The target is Ribonuclease P protein component 1 from Archaea.

Target sequence: MQLNRKDVIRSELIGTTIKIVDSKNPSLIGNEGKIIDETKNSFKIAYNDKTKVVLKEQITFDIKFKNQTIRVDGKLFVGKPEDRIKK

Starting nanobody, numbered sequentially along the chain: EVQLQASGGGLVQPGGSLRLSCAASGIDIDDYFMSWYRQAPGKQREVVATILKDLLLIYQDSVEGRFTISRDMAKNTVYLQMNSLKPEDTAVYFCNADLVSEDGVEYWGQGTQVTVSS

The two are predicted to dock like this:
């Protein structure tokens, strides 16, 4: 999957590795894992042998893609991809 | 008429700093992906940094940690603070506005030259 600035908010993120860099739940900060499922309000993230469900609105996360670092407030991903481009 | 007025370029020594400004008129920058691109001689134009509202920041890895993109909504202006400048940052820098809500609505400013040389 190739991400550019518009694709960031239009794309399903399943398969993408993210690193949580800020959250109101401090136990999440620093966690790095792969998104394996996504709902309207949440990501399911795989860490090693475990999974966690996190609310999109509660995290800020980084995506590394090619030669870019993308820092995203998870509120940007609330909703289905088609609904997110309206923001 | 839409205008993006880029300024702030110049000649600076390695390790120095510059701040680029992009004053927009005819658009509300809150509705656009606002980006700085750069183009060095003989190279393709590349995106350096992008900001959307307070929700999205994108940096090219070679500038991450050294450059900061920001906005002043009262002035409808986007900035690029460039610190710890290196000779490889030498390029013409361009401001870009790309409408979030639909494809194909994109505006470019004129370039401003940044030269990092001892």
């Amino acid at each position: 999957m190739q991400l550019n600035r518009k694709d960031v908010i239009r794309s399903e993120l399943i398969g993408t590795t993210i690193k949580i860099v800020d959250s109101k739940n401090p136990s999440l900060i620093g966690n790095e894992g792969k998104i394996i499922d996504e709902t309207k309000n949440s990501f399911k993230i795989a860490y090693n042998d475990k999974t966690k469900v996190v609310l999109k609105e509660q995290i800020t996360f980084d995506i590394k893609f090619k030669n870019q670092t993308i820092r995203v407030d998870g509120k940007l991903f609330v909703g289905k991809p088609e609904d997110r481009i309206k923001k | 008429e839409v205008q993006l007025q880029a300024s702030g370029g110049g000649l600076v020594q390695p390790g120095g700093s510059l701040r680029l400004s992009c004053a927009a008129s005819g658009i509300d920058i809150d509705d656009y992906f606002m980006s700085w691109y750069r183009q060095a001689p003989g190279k393709q134009r590349e995106v350096v940094a992008t900001i959307l509202k307070d929700l999205l920041l994108i940096y090219q890895d070679s500038v991450e940690g050294r450059f900061t993109i920001s906005r002043d909504m009262a002035k409808n202006t986007v900035y690029l603070q460039m610190n710890s400048l290196k000779p490889e940052d030498t390029a013409v820098y361009f401001c870009n506005a790309d409408l979030v809500s639909e494809d194909g609505v994109e505006y470019w400013g004129q370039g401003t030259q940044v030269t990092v040389s001892s």

Every structure here, and every gain, loss or lack of change in binding, is a computational estimate rather than a measurement.

I58→V with Y59→L, in CDR2, is predicted to be a large impairment. In the parent sequence, for now the starting nanobody, I58 rests against the target's R5, Q68 and I70, while Y59 pairs its backbone with target T69. The smaller side chains may support this strand pairing less well, but the model cannot place the variant reliably, and neither mutation is kept.

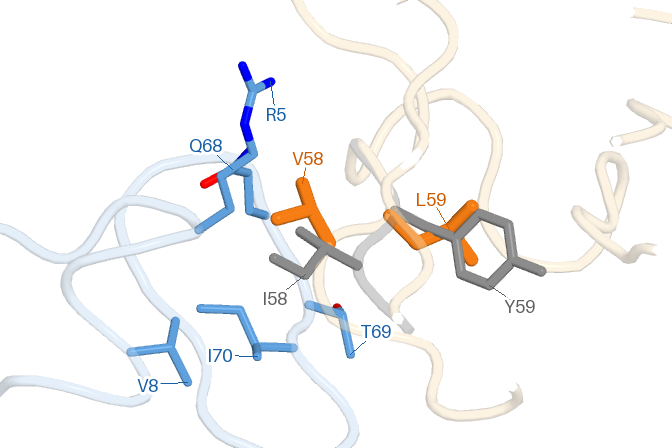
I58→V and Y59→L overlaid on the parent's pose near target R5, Q68, T69 and I70, with old side chains gray, new ones orange and target residues blue. In every panel, a dashed line is a polar contact in that particular model; a bond that most other predictions lack is treated as absent in the text.

For F33→P with D103→T, the predicted effect on binding is strongly unfavorable. F33 in CDR1 lies against the target's R5 and K6, and D103 in CDR3 forms salt bridges with target K6 and R10. No dependable complex emerges, plausibly because the pair removes both an aromatic surface and a negative charge from a basic helix.

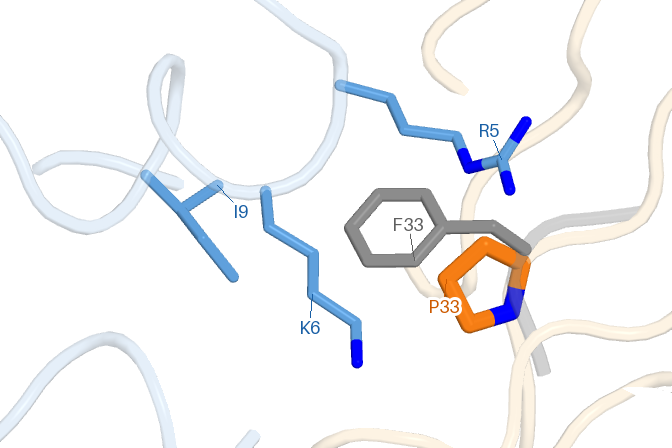
F33→P overlaid on the parent's pose, beside target R5, K6 and I9.

Take F33→L with L99→V, which is predicted to hurt binding. Leucine at 33 still reaches target K6 but no longer R5, and CDR3 residue 99 loses its backbone hydrogen bond to K6. The nanobody's V100 gains a backbone bond to target R10, but D103 gives up its salt bridges. The exchange looks like a net loss around the helix, and the parent sequence stands.

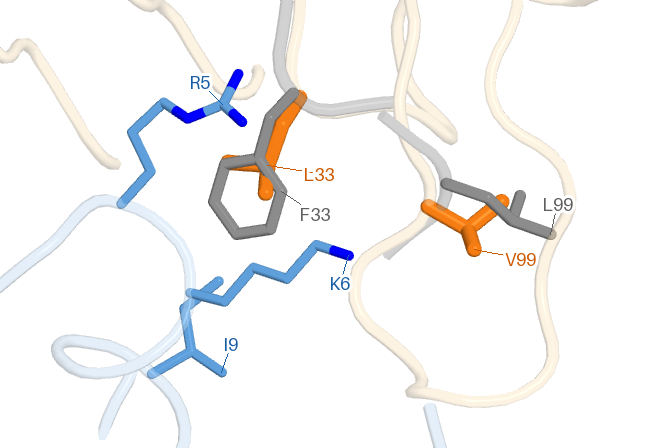
F33→L and L99→V with target R5, K6 and I9.

The L55→P and D98→S mutations sharply reduce predicted affinity. L55 in CDR2 makes a backbone hydrogen bond with target D73 and touches L76, while D98 in CDR3 pairs its charge with the target's R5 and K6. Proline has no amide hydrogen and restricts the backbone, and serine offers neither charge nor much surface. Either could explain why the binding mode becomes uncertain.

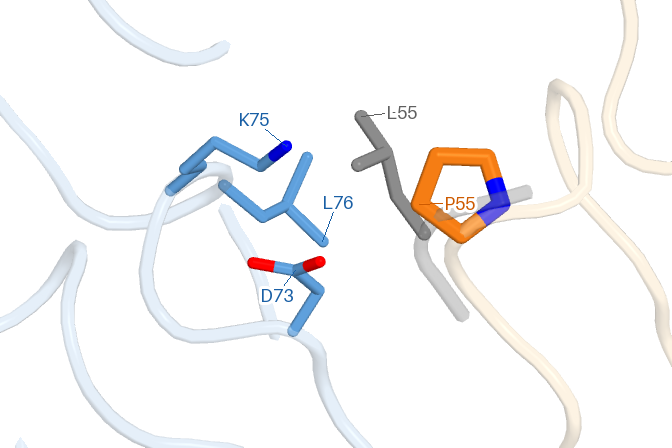
L55→P overlaid on the parent's pose, near target D73, K75 and L76.

T50→W with L56→A, both in CDR2, comes out as a probable major impairment. T50 sits against target R5, and L56 against target L76. The variant has no trustworthy placement, so I can only infer that tryptophan crowds the arginine or that alanine leaves a hydrophobic gap.

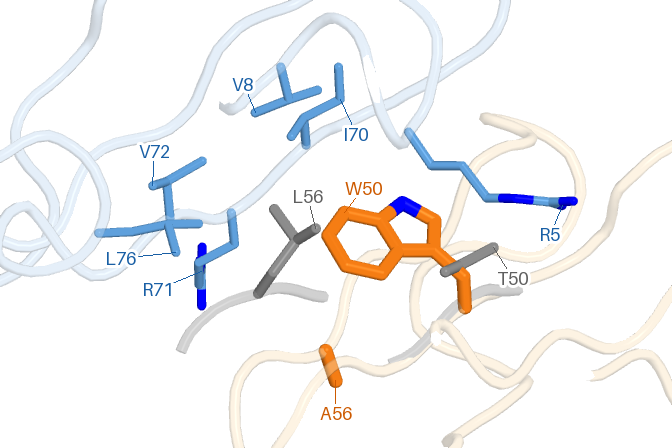
T50→W and L56→A overlaid on the parent's pose, among target R5, V8, I70, V72 and L76.

The computed effect of F33→A with D98→W is very unfavorable for binding. Both nanobody positions face the target's R5 and K6, so the pair strips a ring from one site and puts a larger one in place of the charge at the other. The model finds no convincing complex, suggesting that the new ring cannot stand in for the old one.

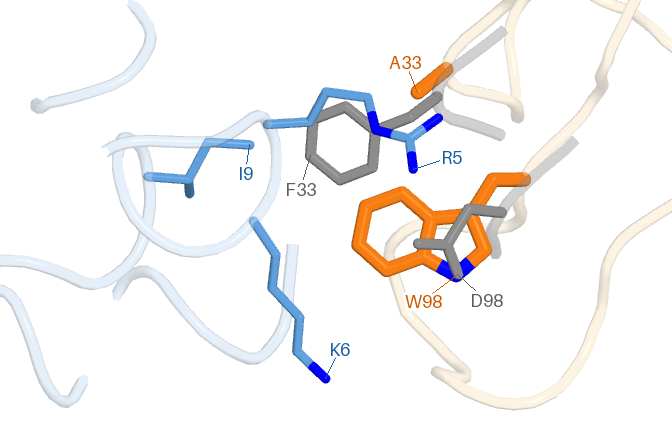
F33→A and D98→W with target R5, K6 and I9.

Consider S35→T with D98→L, which is predicted to help binding. Threonine keeps the CDR1 hydrogen bond to target R5. Leucine gives up the aspartate's salt bridges and lies against the target's R5 and K6, whose long aliphatic stems can suit a nonpolar partner. CDR3 also rearranges: S101 replaces L99 as a backbone partner of K6, and E102 bridges to target R10 as D103 loses its salt bridges. The credit cannot be divided, and both mutations enter the parent sequence.

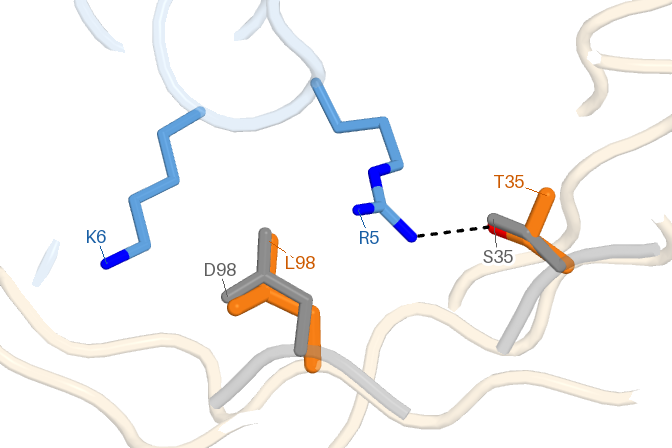
S35→T and D98→L beside target R5 and K6.

The CDR2 mutations L52→I and L57→F lower predicted affinity. L52 only grazes the target's I9 and L76, whereas isoleucine meets target I85, as does the nanobody's K53. F57 preserves the backbone bond to target R71. Further away, E102 in CDR3 loses its backbone bond to target K6, which may outweigh the new contacts. Neither mutation is retained.

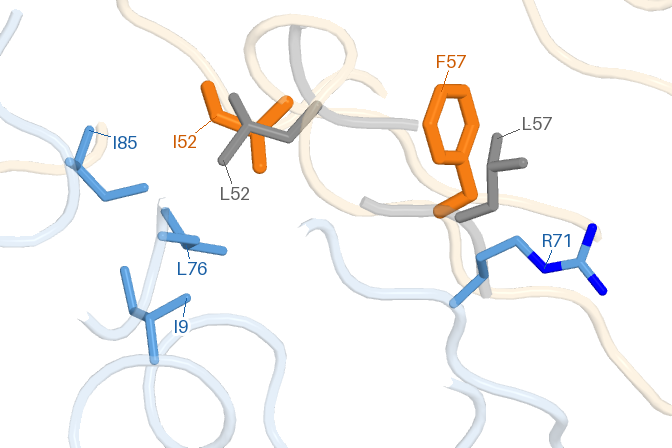
L52→I and L57→F with target I9, R71, L76 and I85.

With Y59→G and N96→Y, a severe impairment is predicted. Glycine could loosen the strand that pairs with target T69, while tyrosine replaces a compact CDR3 hydrogen-bond partner of target R5 with a bulky ring. The modelled complex is too uncertain to show which matters more.

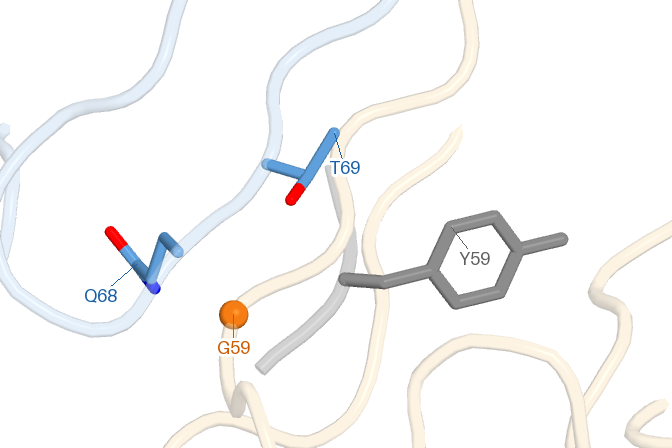
Y59→G overlaid on the parent's pose, next to target Q68 and T69.

For I58→E with L98→R, the expected effect on binding is heavily unfavorable, and no reliable arrangement is found. I58 leans on the target's Q68 and I70, and L98 on its R5 and K6. Chemically, the pair puts a carboxylate next to a hydrophobic residue and a positive charge next to basic ones, both likely to be costly.

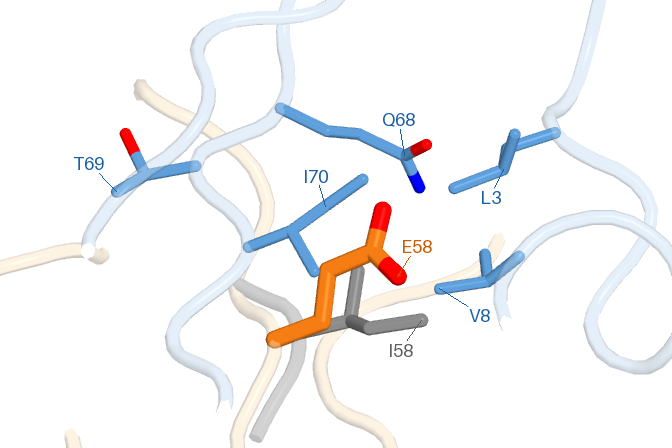
I58→E overlaid on the parent's pose, near target L3, Q68 and I70.

Now take L98→D with D103→P, predicted to hurt binding badly. Aspartate restores the salt bridges to target R5 and K6, and position 103 remains marginal to the interface. The nanobody's framework E64 gains bonds to target K64 and T69. However, CDR3 loses the bond from S101 to K6 and the salt bridges from E102 to R10 and E106 to R5, so proline or the returning charge may be upsetting the loop.

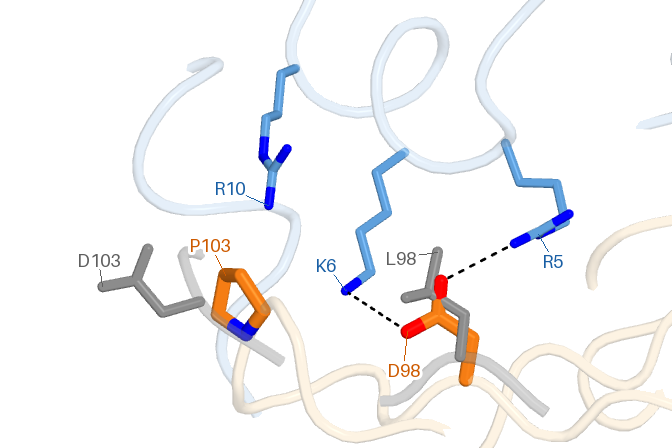
L98→D and D103→P with target R5, K6 and R10.

The Y59→K and S101→G mutations greatly reduce predicted affinity. Both nanobody residues bind through their backbones, Y59 to target T69 and S101 to target K6, so in principle those bonds could survive. Yet the model settles on no credible complex. Lysine may be unwelcome near target R71, or glycine may make CDR3 too flexible.

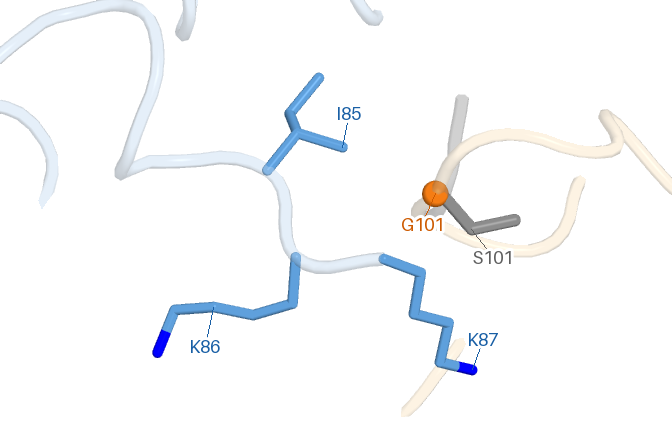
S101→G overlaid on the parent's pose, near target I85, K86 and K87.

L98→D with E102→R is a probable impairment in the model. D98 again pairs with target R5 and K6. R102 keeps the backbone bond to K6 but loses the salt bridge to target R10, as expected for a charge reversal. The nanobody's N96 and S101 also lose their bonds to R5 and K6, and new contacts from its E64 apparently do not compensate.

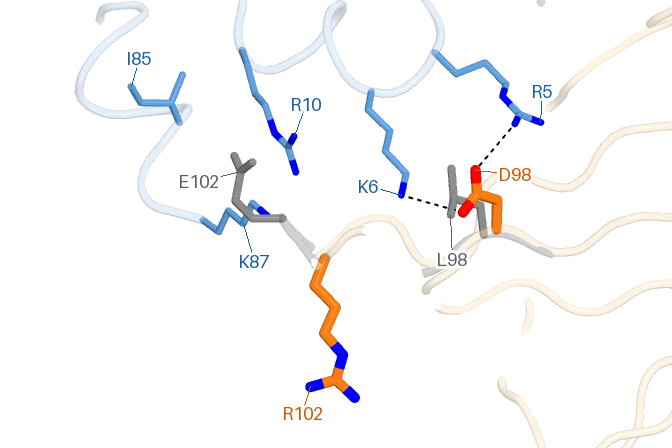
L98→D and E102→R with target R5, K6, R10, I85 and K87.

The predicted effect of L52→W with V100→F is unfavorable for binding. Both nanobody residues start at the fringe of the interface, and the larger rings do reach further: W52 to the target's I9 and L76, and F100 to I9. But E102 loses its backbone bond to target K6, as it did in the design carrying I52. Filling this space may disturb CDR3, and the parent sequence is unchanged.

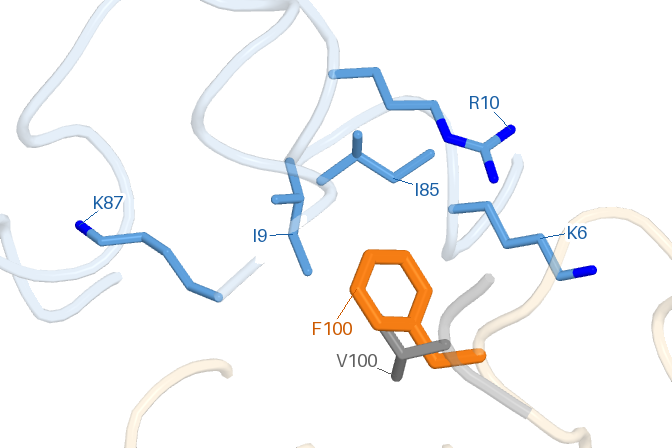
V100→F with target K6, I9, R10 and I85.

Consider L57→D with Y59→H, which is expected to hurt binding greatly. These CDR2 residues pair their backbones with the target's R71 and T69. An aspartate near an arginine looks attractive, but it is a poor strand former, and histidine offers less surface than tyrosine. A weakened strand could explain why the variant cannot be positioned with confidence.

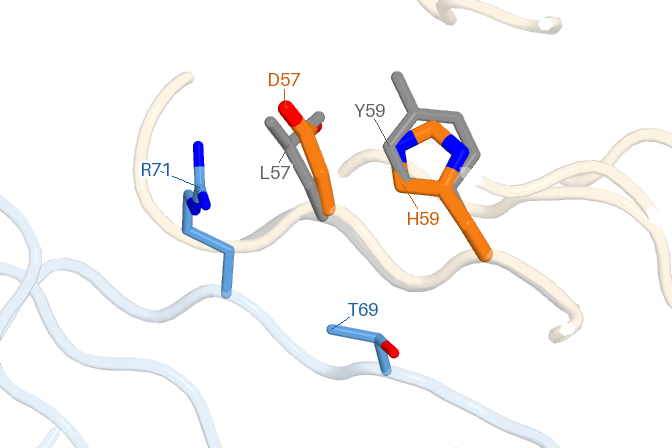
L57→D and Y59→H overlaid on the parent's pose, beside target T69 and R71.

The L55→S and Y59→W mutations enhance predicted affinity. Serine sheds leucine's packing against target D73 and L76 but retains the backbone bond to D73. Tryptophan keeps the backbone bond to target T69 and also spreads its ring over T69 and R71. That added surface is the likelier source of the gain, though neither mutation is tested alone. Both join the parent sequence.

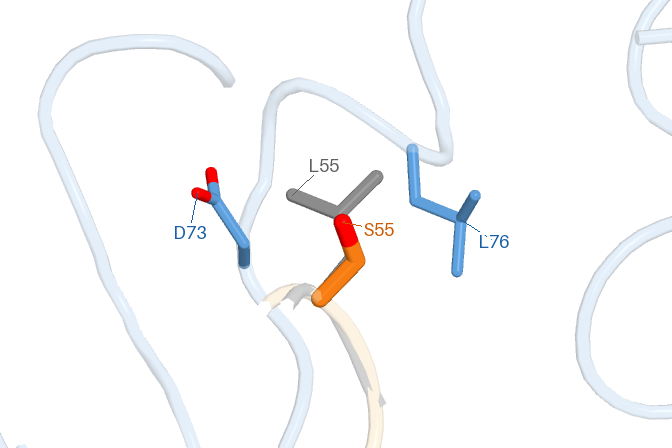
L55→S beside target D73 and L76.

L98→D with E102→W is computed to be a large impairment. D98 regains its salt bridges to target R5 and K6. W102 lies against target I85 and K86 but loses the glutamate's bonds to K6 and R10. The nanobody's E106 also releases R5, and L56 leaves target V8. The ring seems a poor trade for the polar contacts, although the aspartate may share the blame.

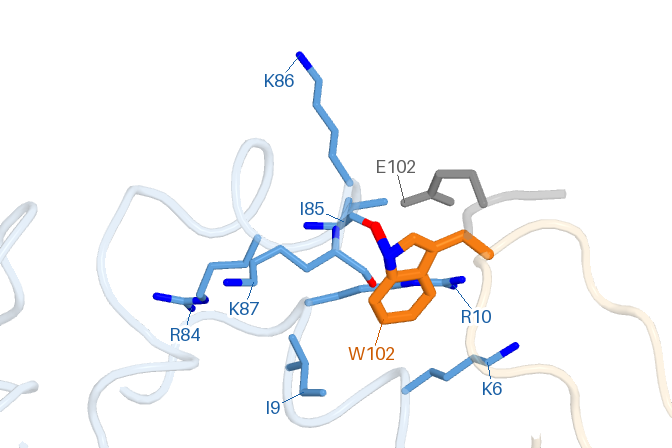
E102→W with target K6, R10, I85 and K86.

For L56→F with N96→A, the predicted effect on binding is unfavorable. Phenylalanine extends leucine's contacts with target V8 and L76 to R5, I9, I70 and V72, while alanine loses the hydrogen bond to R5. In CDR3, L98 leaves R5, E102 loses target R10, and the backbone bond from S101 to target K6 gives way to bonds from L99 and V100. The losses at the helix may mask any benefit from the ring, and neither mutation is kept.

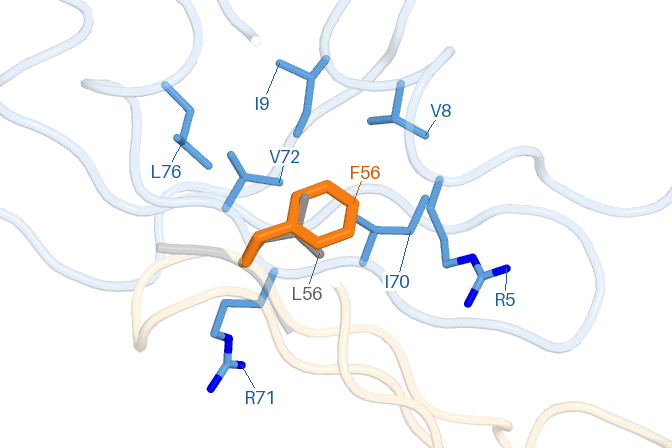
L56→F among target R5, V8, I9, I70, V72 and L76.

Take W59→Y with L98→D, two reversions predicted to hurt binding severely. Tyrosine keeps the backbone bond to target T69 but loses the packing against T69 and R71. D98 recovers its salt bridges, and L99 and D103 re-engage target K6. Meanwhile, the nanobody's L56 leaves target V8 and L76, and N96 releases R5. The result suggests that W59, L98 or both matter to the earlier gains.

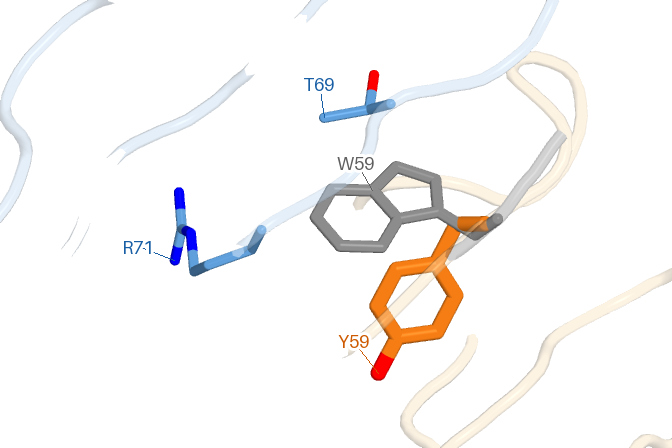
W59→Y beside target T69 and R71.

The best design overall carries S35→T, L55→S, Y59→W and D98→L. It is predicted to bind far better than the starting nanobody, with a confidently modelled interface.

Final sequence: EVQLQASGGGLVQPGGSLRLSCAASGIDIDDYFMTWYRQAPGKQREVVATILKDSLLIWQDSVEGRFTISRDMAKNTVYLQMNSLKPEDTAVYFCNALLVSEDGVEYWGQGTQVTVSS

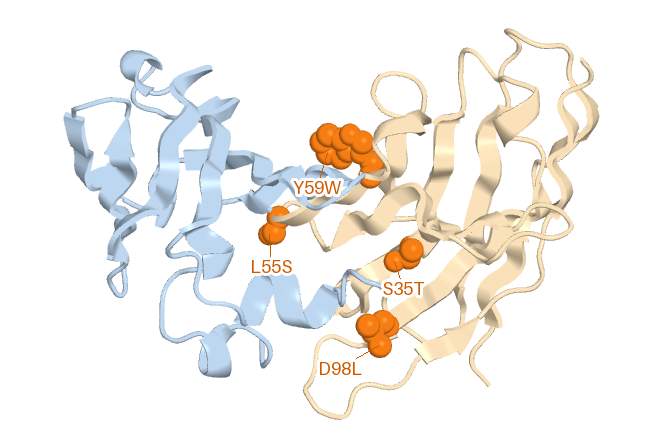
The final complex, with the target pale blue, the nanobody pale orange and the side chains that differ from the start shown as orange spheres.

The predictions favor a binder that holds both the target's basic helix and its exposed strand. At the helix, target R5 takes hydrogen bonds from the nanobody's T35, Y37 and N96, a salt bridge from E106, and packing from F33, T50 and L98. Target K6 takes backbone bonds from S101 and E102, whose carboxylate reaches R10. The favored mix is an aromatic at 33, compact polar residues at 35 and 96, leucine at 98 and acids further along CDR3. Every design that returns aspartate to 98 fares worse despite its salt bridges, though always with another mutation.

Along the strand, the models favor backbone pairing from nanobody residues 55, 57, 59 and 61 to target D73, R71, T69 and N67. Serine suffices at 55, hydrophobic residues suit 56 and 58, and a large aromatic suits 59, while the framework's D61 and E64 meet target K64. Since all mutations come in pairs, the cautions are inferences: avoid proline or glycine in the contacting segments, positive charge facing the helix, and extra bulk that comes at the expense of the bonds to target R5, K6 and R10.